# Interface substitutions in a nanobody against a putative bacterial aldolase

The target was a putative 4-hydroxy-4-methyl-2-oxoglutarate aldolase from bacteria, possibly a single domain of the full protein. Its modelled binding site was largely helical, with adjoining loops and strands, and mixed hydrophobic side chains with charged ones.

Target sequence: MFVVNDMPAQIDGRIVTELEQTCVSTLGHLRDHGFALGLQANKRPLKFVGTAVTVRIPHLDSTAVHMAVDMLRPGDVLVVDQSGDRQRSCFGGLVSYTAKARGAVGAVIDGSINDHDETLAYDFPVISRGFSPLTTRIGGIEGAINVPVTIAGAVVHPGDVVFADSDGAAFLTPEEAVGLGALLKSKEDAEIPARDSISAGGSLAEFSGAASHRP

Starting sequence of the binder, a 122-residue nanobody (VHH): QVQLQESGGGLVQPGGSLRLSCAASGFSISNYVMYWVRQAPGEGREWVSVIDPDGTAIYYADSVKGRFTIARDNVKNTLYLLMDSLKSDDTAVYYCAALNFFGQRSEREFHWGQGTQVTVSS

Predicted starting complex, target first:
Amino acid sequence: MFVVNDMPAQIDGRIVTELEQTCVSTLGHLRDHGFALGLQANKRPLKFVGTAVTVRIPHLDSTAVHMAVDMLRPGDVLVVDQSGDRQRSCFGGLVSYTAKARGAVGAVIDGSINDHDETLAYDFPVISRGFSPLTTRIGGIEGAINVPVTIAGAVVHPGDVVFADSDGAAFLTPEEAVGLGALLKSKEDAEIPARDSISAGGSLAEFSGAASHRP
Amino acid sequence: QVQLQESGGGLVQPGGSLRLSCAASGFSISNYVMYWVRQAPGEGREWVSVIDPDGTAIYYADSVKGRFTIARDNVKNTLYLLMDSLKSDDTAVYYCAALNFFGQRSEREFHWGQGTQVTVSS
Repeated sequence: MFVVNDMPAQIDGRIVTELEQTCVSTLGHLRDHGFALGLQANKRPLKFVGTAVTVRIPHLDSTAVHMAVDMLRPGDVLVVDQSGDRQRSCFGGLVSYTAKARGAVGAVIDGSINDHDETLAYDFPVISRGFSPLTTRIGGIEGAINVPVTIAGAVVHPGDVVFADSDGAAFLTPEEAVGLGALLKSKEDAEIPARDSISAGGSLAEFSGAASHRP
Repeated sequence: QVQLQESGGGLVQPGGSLRLSCAASGFSISNYVMYWVRQAPGEGREWVSVIDPDGTAIYYADSVKGRFTIARDNVKNTLYLLMDSLKSDDTAVYYCAALNFFGQRSEREFHWGQGTQVTVSS
């Protein structure tokens, strides 16, 4: 049947503002886990940070996706686990329109999406496995809203921080996200002098430490 | 036995200075993101400062920026907070915390110290 849990507390706006100034791949220098791997952006450039509202559906039945989009709030990100199906689309034009109308800032779909031209015209950012005309349907079978899910190799809980850009998405607990944007920005800013040095003939390998492994 | 032990708290007059230390035992801090967190009576936790494993990236809350300095010594396995220009609003219990940023979600739990009291009053 259907499980519909309470909406999670939304993440602090300062977390959003700070992470929006940084790259998801900069987090990749500090962490080996918590990334959705093998997904792609529906548009470039893409950037969003928000509160995960999680949905788990059986592969054929998108009933719970339709229930969840009605519940979204400004700053939420819809996060859909399609139970291992990579081919059927559960997120289309009316779903994206509804999500945008509710103030959602994006979606991460471990499955396919459809109505690309329409969703792009709405300027609604989605990270997914790609596009498919083979849809899910409203079957009324089962689903769960605001439960722990698995998204392309990452465990996501309701209320987690979704941190996404053109390279992909990462997921963070609200506690670990405090001050993280400033830390990532500091690491990114350290690259500015390196670029100047490289333009003047400097060594990337010396900057990165790779040169210390030279035979 | 993983432990974080804070020290250096006390009573100080407004405008004064204190140096907090946090000694870690049972693990090495060199791969951990380290935190100072404070809690005033009846208030929630405030994340005061954060420092990455190699000490090159640092965050300060706006309320302390320019007055507090976080530092780490990975050889001595110790975290520091230098607090200058203290104000009555800085009165709180100060906690040291450590997070293994490379761990899986189930391993990404904070290790917390017991806290040290800082009281700023005239």

Residues are numbered sequentially along each chain, not by an antibody scheme. All structures and changes in binding were computed predictions, and none was measured in the laboratory. Each mutant was made from, and compared with, the parent sequence, meaning the best design at that point.

## 1. L99I

Leu99, in the binder's CDR3, rested against target Glu176. Replacing it with isoleucine left predicted binding essentially unchanged, and the substitution was not kept. Ile99 only grazed Glu176, which suggested that close packing between these residues contributed little.

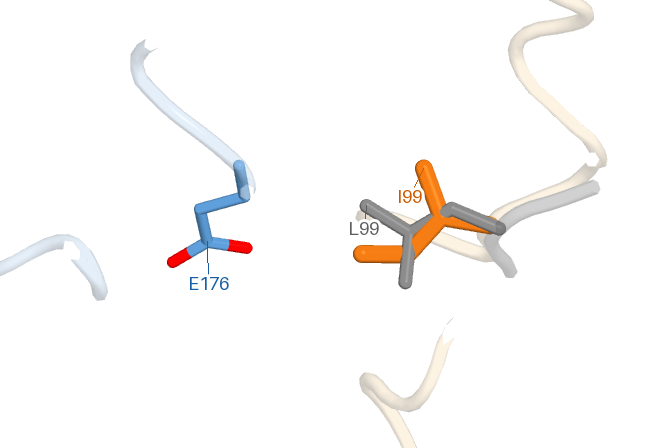
L99I beside target Glu176, with the old side chain in gray, the new one in orange and the target in blue. These views use one predicted model apiece and draw its polar contacts as dashes; the discussion ignores those that don't recur across predictions.

## 2. A57M

Ala57 in CDR2 lay against target Leu183. Methionine here was predicted to be deleterious, so alanine stayed. The mutant could not be placed reliably on the target, leaving its contacts unknown. A long side chain may have been hard to accommodate so near the target helix.

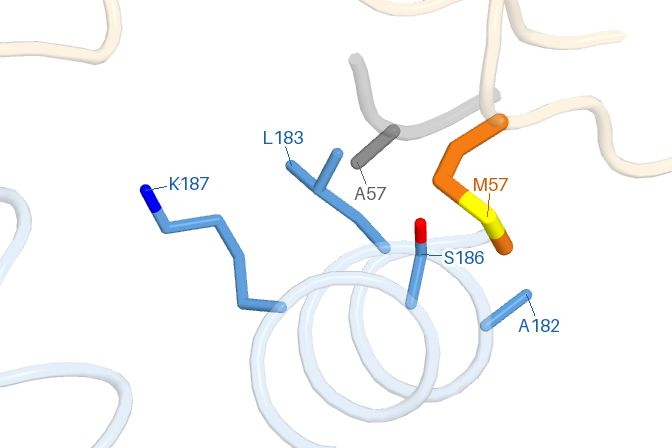
A57M with target Ala182, Leu183, Ser186 and Lys187.

## 3. R108S

Arg108 in CDR3 formed a salt bridge with target Glu176, but also pressed against the like-charged target Arg31. Substitution with serine was predicted to be neutral, and the parent sequence was retained.

Ser108 hydrogen-bonded to target His33. Meanwhile, binder Gln104 lost its packing against His33, and binder Arg105 lost both its packing against target His157 and its salt bridge with target Asp160. The new bond and relief from charge repulsion may have offset the lost interactions.

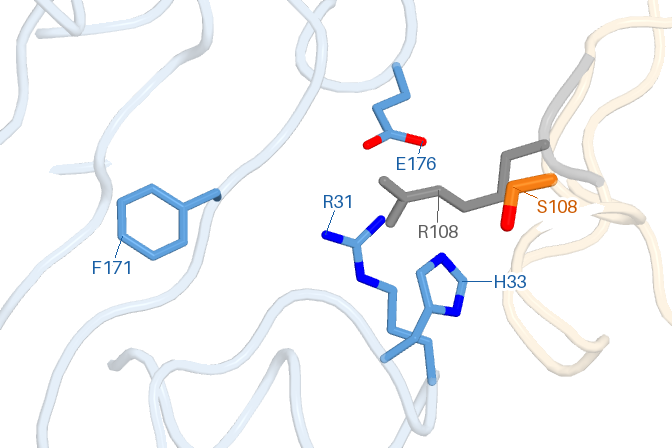
R108S among target Arg31, His33, Phe171 and Glu176.

## 4. R108K

The same binder arginine, between target Arg31 and Glu176, was changed to lysine, preserving the positive charge. Predicted binding was reduced, and lysine was not adopted. No dependable bound structure emerged. Lysine might have kept the repulsion from Arg31 while pairing less well with Glu176, although there were no contacts to confirm this.

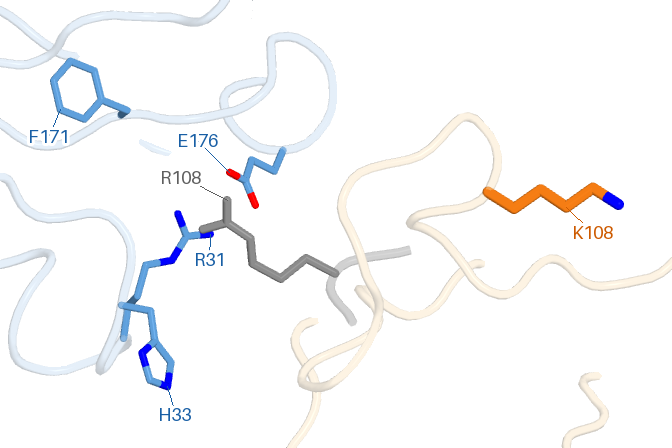
R108K laid onto the parent's pose, with target Arg31, His33, Phe171 and Glu176.

## 5. R108D

Aspartate reversed the charge of binder Arg108, the neighbor of target Arg31 and salt-bridge partner of target Glu176. The substitution was predicted to be deleterious and was dropped.

The mutant's position on the target was uncertain. One reading fitted all the variants here: with both charges nearby on the target, either charge on the binder risked repulsion, which serine avoided and arginine perhaps compensated for through its reach and packing.

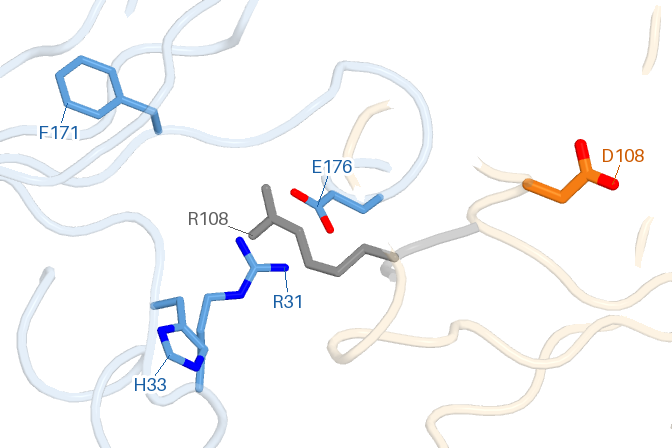
R108D superimposed on the parent's pose, near target Arg31, His33, Phe171 and Glu176.

## 6. F102R

Phe102 in CDR3 leaned on target Leu30 and Arg31. With arginine in its place, predicted binding was greatly improved, and this mutant became the parent sequence.

Arg102 still touched Leu30, hydrogen-bonded to the backbone of target His29, and lay against target Asp32, forming a salt bridge. Binder Arg105 also gained contact with target Thr173. Arginine probably suited this spot because its aliphatic stem could cover the leucine while its charged tip engaged polar groups that a phenyl ring could not.

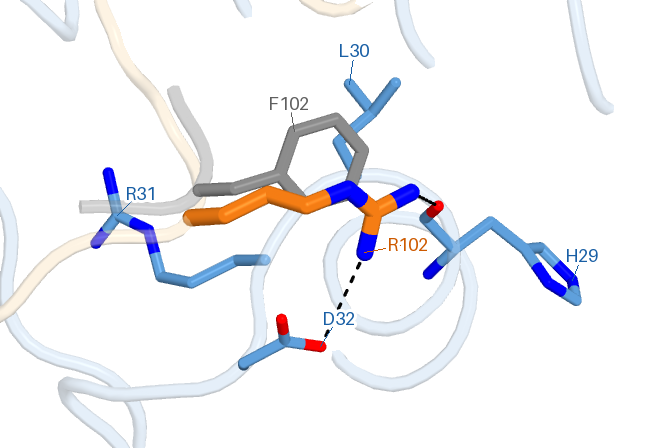
F102R with target His29, Leu30, Arg31 and Asp32.

## 7. R102P

Proline replaced binder Arg102, which had engaged target His29, Leu30 and Asp32. Predicted binding was sharply reduced, so arginine remained. The model gave no trustworthy arrangement of the complex. Proline could not have supplied the salt bridge, and its ring may also have distorted the CDR3 backbone.

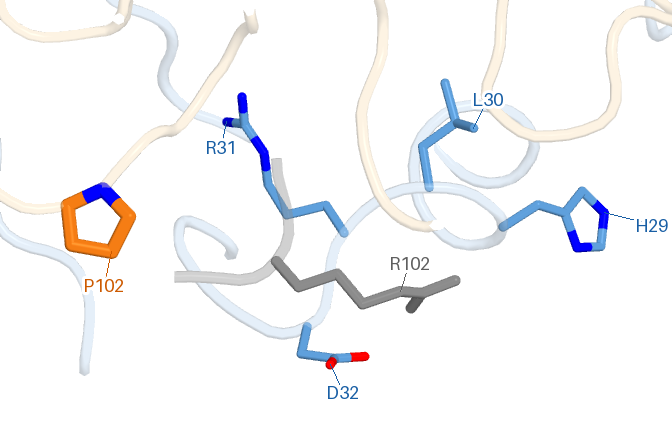
R102P laid onto the parent's pose, beside target His29 through Asp32.

## 8. A57G

In the current parent sequence, binder Ala57 contacted target Leu183, Ser186 and Lys187. Trimming it to glycine was predicted to be beneficial, and A57G was carried forward with F102R.

Gly57 made only faint contact with those residues, but neighboring binder Thr56 gained a hydrogen bond to Lys187. Removing the methyl group, or freeing the backbone, may have let CDR2 settle more favorably against the helix.

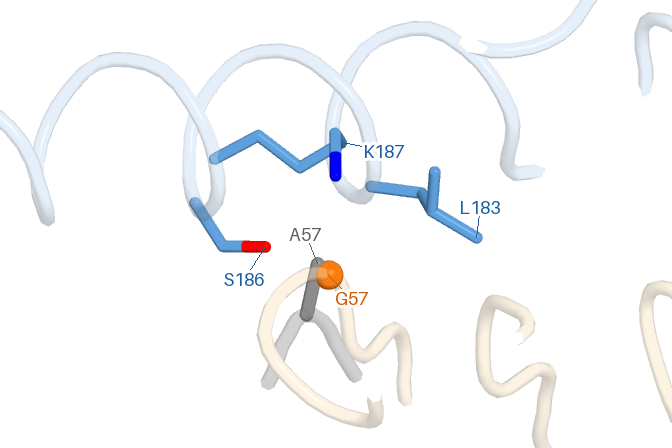
A57G opposite target Leu183, Ser186 and Lys187.

## 9. R102F

With Gly57 in place, binder Arg102 was returned to phenylalanine, exchanging the side chain that contacted target His29, Leu30 and Asp32. The reversion reduced predicted binding and was not retained. Phe102 again sat against target Leu30 and Arg31, without the salt bridge or the hydrogen bond to the backbone. Those polar interactions apparently still mattered after the change in CDR2.

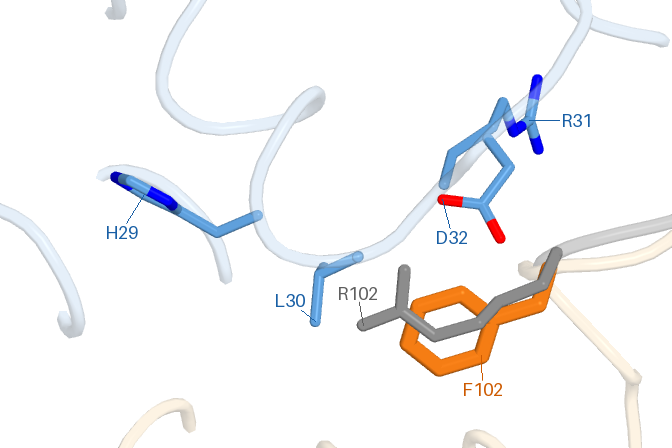
R102F alongside target His29, Leu30, Arg31 and Asp32.

## 10. G57W

Binder Gly57, which only brushed target Leu183, Ser186 and Lys187, was replaced by tryptophan. This was predicted to be strongly deleterious, and glycine was kept.

Trp57 packed against all of those residues, but other interactions disappeared: binder Thr56 lost its hydrogen bond to Lys187, binder Asp52 its contact with Leu183, and binder Arg102 its packing against target Asp32. The bulky ring probably displaced the surrounding interface. This fitted the alanine and methionine results, which also pointed to a preference for small size.

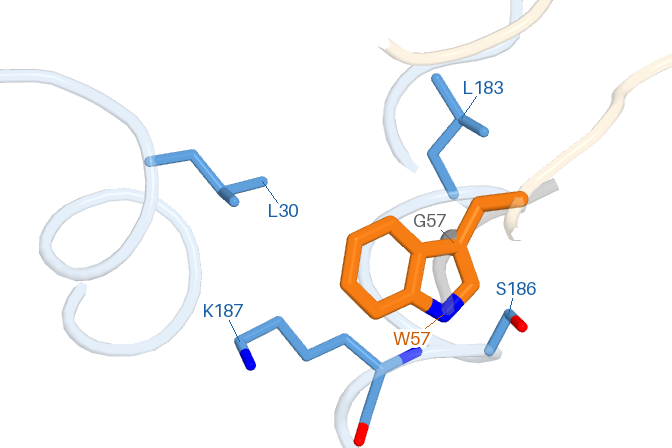
G57W with target Leu30, Leu183, Ser186 and Lys187.

## 11. F110K

Phe110 in CDR3 lay against target Glu175, and lysine put a positive charge beside that acid. Predicted binding was greatly reduced, leaving the parent sequence as it was.

Lys110 kept contact with Glu175, adding a salt bridge and a hydrogen bond to its backbone. However, binder Gln104 lost its hydrogen bond and packing with target His33, and binder Arg102 no longer packed against target Asp32. The aromatic ring may have supported the shape of CDR3 in a way that a local ion pair could not replace.

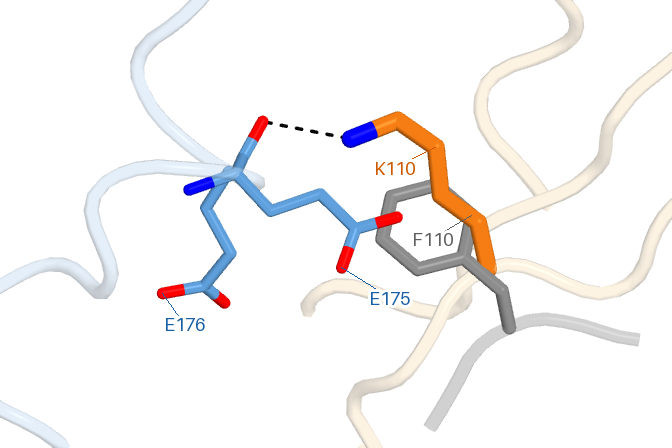
F110K next to target Glu175 and Glu176.

## 12. V33L

Val33 in the binder's CDR1 had no consistent contact with the target. Lengthening it to leucine improved predicted binding, and V33L joined A57G and F102R in the parent sequence.

Leu33 just reached target Leu180 and Leu183. It may have filled space at the edge of this hydrophobic patch or supported the adjacent binder loops, but such light contacts did not fully explain the gain.

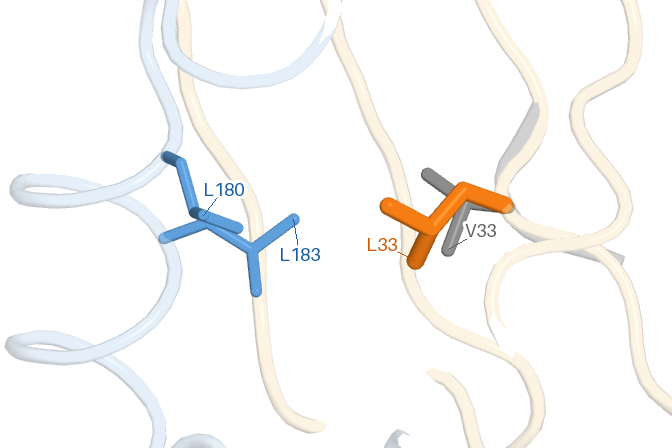
V33L facing target Leu180 and Leu183.

## 13. F101W

Phe101 in CDR3 nestled among target Leu27, Leu30, Arg31, Glu176 and Leu180, and made a backbone hydrogen bond to Arg31. Enlarging it to tryptophan was predicted to be highly deleterious, and the mutant was set aside.

Trp101 reached target Leu172 and kept most of the packing, but lost the Glu176 contact and the hydrogen bond. Binder Arg102 came away from Leu30. In the framework, Asp62 lost a salt bridge with target Arg14, and Lys65 no longer sat near that like charge. Such distant changes suggested that the larger ring had shifted the whole nanobody.

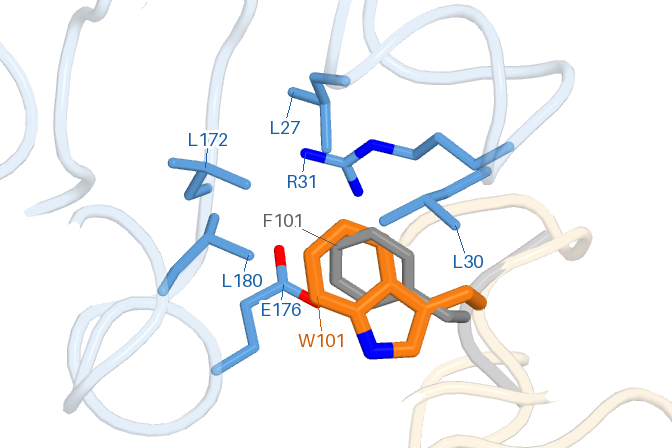
F101W among target Leu27, Leu30, Arg31, Leu172, Glu176 and Leu180.

## 14. R102Q

Binder Arg102 now packed against target Leu30 and Asp32, with a salt bridge to the latter. When it became glutamine, which is polar but uncharged, predicted binding was reduced, so arginine was retained.

Gln102 hydrogen-bonded to the backbone of Leu30 and Asp32, while binder Asp52 lost its packing against target Lys187. Neutral hydrogen bonds seemed an incomplete replacement for arginine's charge and packing.

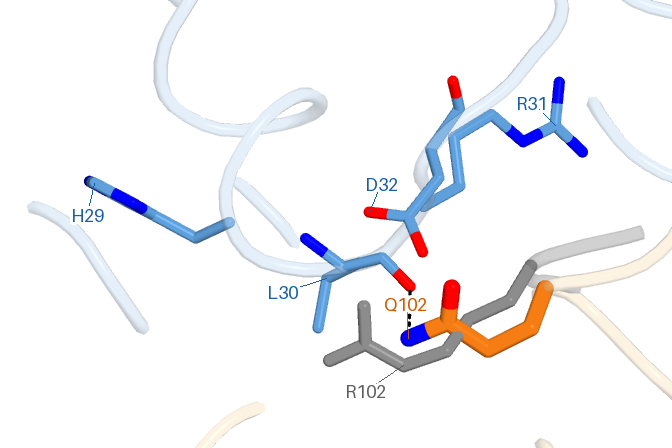
R102Q with target His29 through Asp32.

## 15. R102F

Phenylalanine again replaced binder Arg102, the partner of target Leu30 and Asp32, this time with both Leu33 and Gly57 present. A large reduction in predicted binding followed, and the parent sequence stood.

Phe102 contacted Leu30 and target Arg31, and binder Asp52 lost its contact with Leu30. The missing salt bridge was again a likely cause. The contacts did not establish why the penalty was larger in this background.

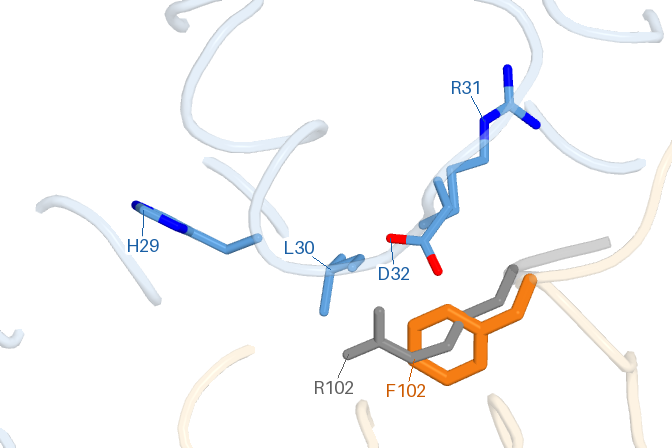
R102F near target His29, Leu30, Arg31 and Asp32.

## 16. R102N

Asparagine introduced a short amide where binder Arg102 had covered target Leu30 and paired with target Asp32. The substitution was predicted to be deleterious and was not carried forward.

Asn102 touched target Arg31 and Asp32, hydrogen-bonding to both the backbone and side chain of Asp32. Like glutamine, it found polar partners but lacked the salt bridge and Leu30 packing, which probably accounted for the loss.

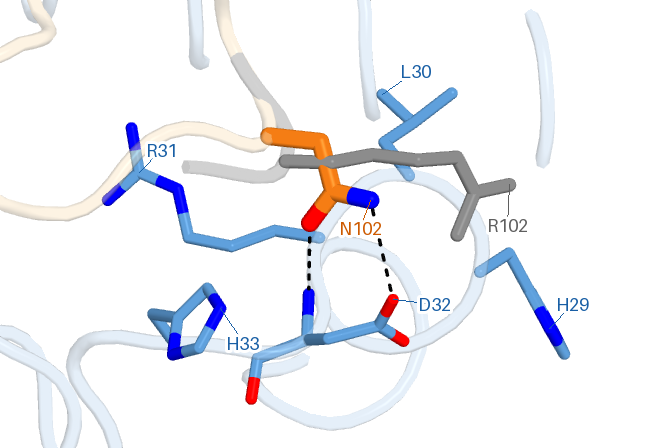
R102N beside target His29 through His33.

## 17. D52R

Asp52 in CDR2 contacted target Leu30, Leu183 and Lys187, forming a salt bridge with the lysine. Reversing its charge with arginine strongly reduced predicted binding, and aspartate stayed.

Arg52 still touched Leu30 but placed a positive charge close to Lys187. Binder Asp54 lost its own salt bridge to Lys187, and binder Thr56 lost its hydrogen bonds to Lys187 and target Ser186. Repulsion and added bulk probably disrupted this entire polar network.

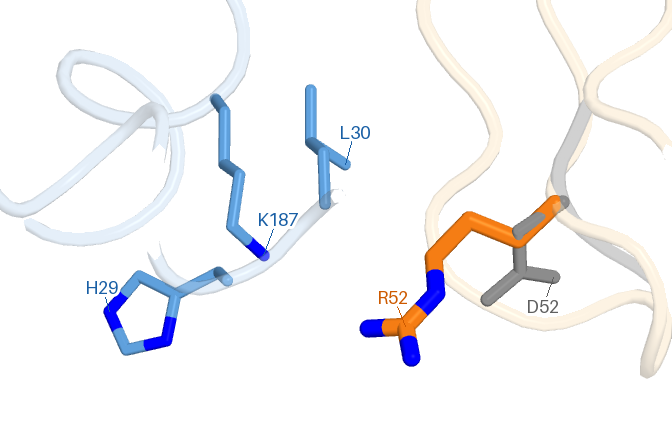
D52R with the parent binder laid onto the mutant's pose, showing target His29, Leu30 and Lys187.

## The final design and the target's preferences

The best design of the series combined V33L, A57G and F102R. Its predicted binding was greatly improved over the starting sequence, and its interface was modelled with confidence.

Final sequence: QVQLQESGGGLVQPGGSLRLSCAASGFSISNYLMYWVRQAPGEGREWVSVIDPDGTGIYYADSVKGRFTIARDNVKNTLYLLMDSLKSDDTAVYYCAALNFRGQRSEREFHWGQGTQVTVSS

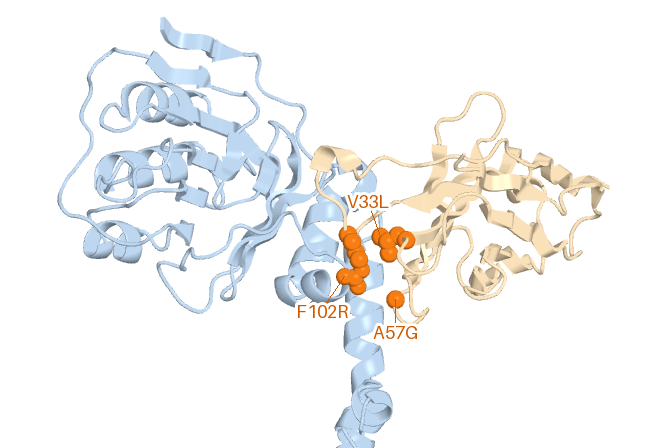
The final complex, with the target in pale blue, the binder in pale orange and the side chains that differ from the start as orange spheres.

In CDR3, the predictions favored phenylalanine at 101, fitted against target Leu27, Leu30 and Leu180, and arginine at 102, spanning target Leu30 and Asp32. Tryptophan at 101 was disfavored, as were phenylalanine, proline and both amides at 102. Phenylalanine was much preferred to lysine at 110. Position 99 tolerated isoleucine, and 108 tolerated serine but neither lysine nor aspartate.

Along the target helix bearing Leu183 and Lys187, the predictions favored aspartate at binder position 52, glycine at 57 and leucine over valine at 33. Binder Asp54 and Thr56 completed the network around Lys187. Other modelled contacts included binder Arg45 with target Glu175, binder Trp47 with target Val178, binder Tyr59 with target Gly179 and Ala182, and binder Arg105 with target Asp160, although these supporting positions were not varied.

Overall, the predictions favored a binder that offered a positive charge to target Asp32, negative charges to target Lys187 and closely sized hydrophobic groups to the leucines between them. They argued against bulk at binder position 57, arginine at 52, and substitutions that gained a local contact at the expense of the surrounding interface.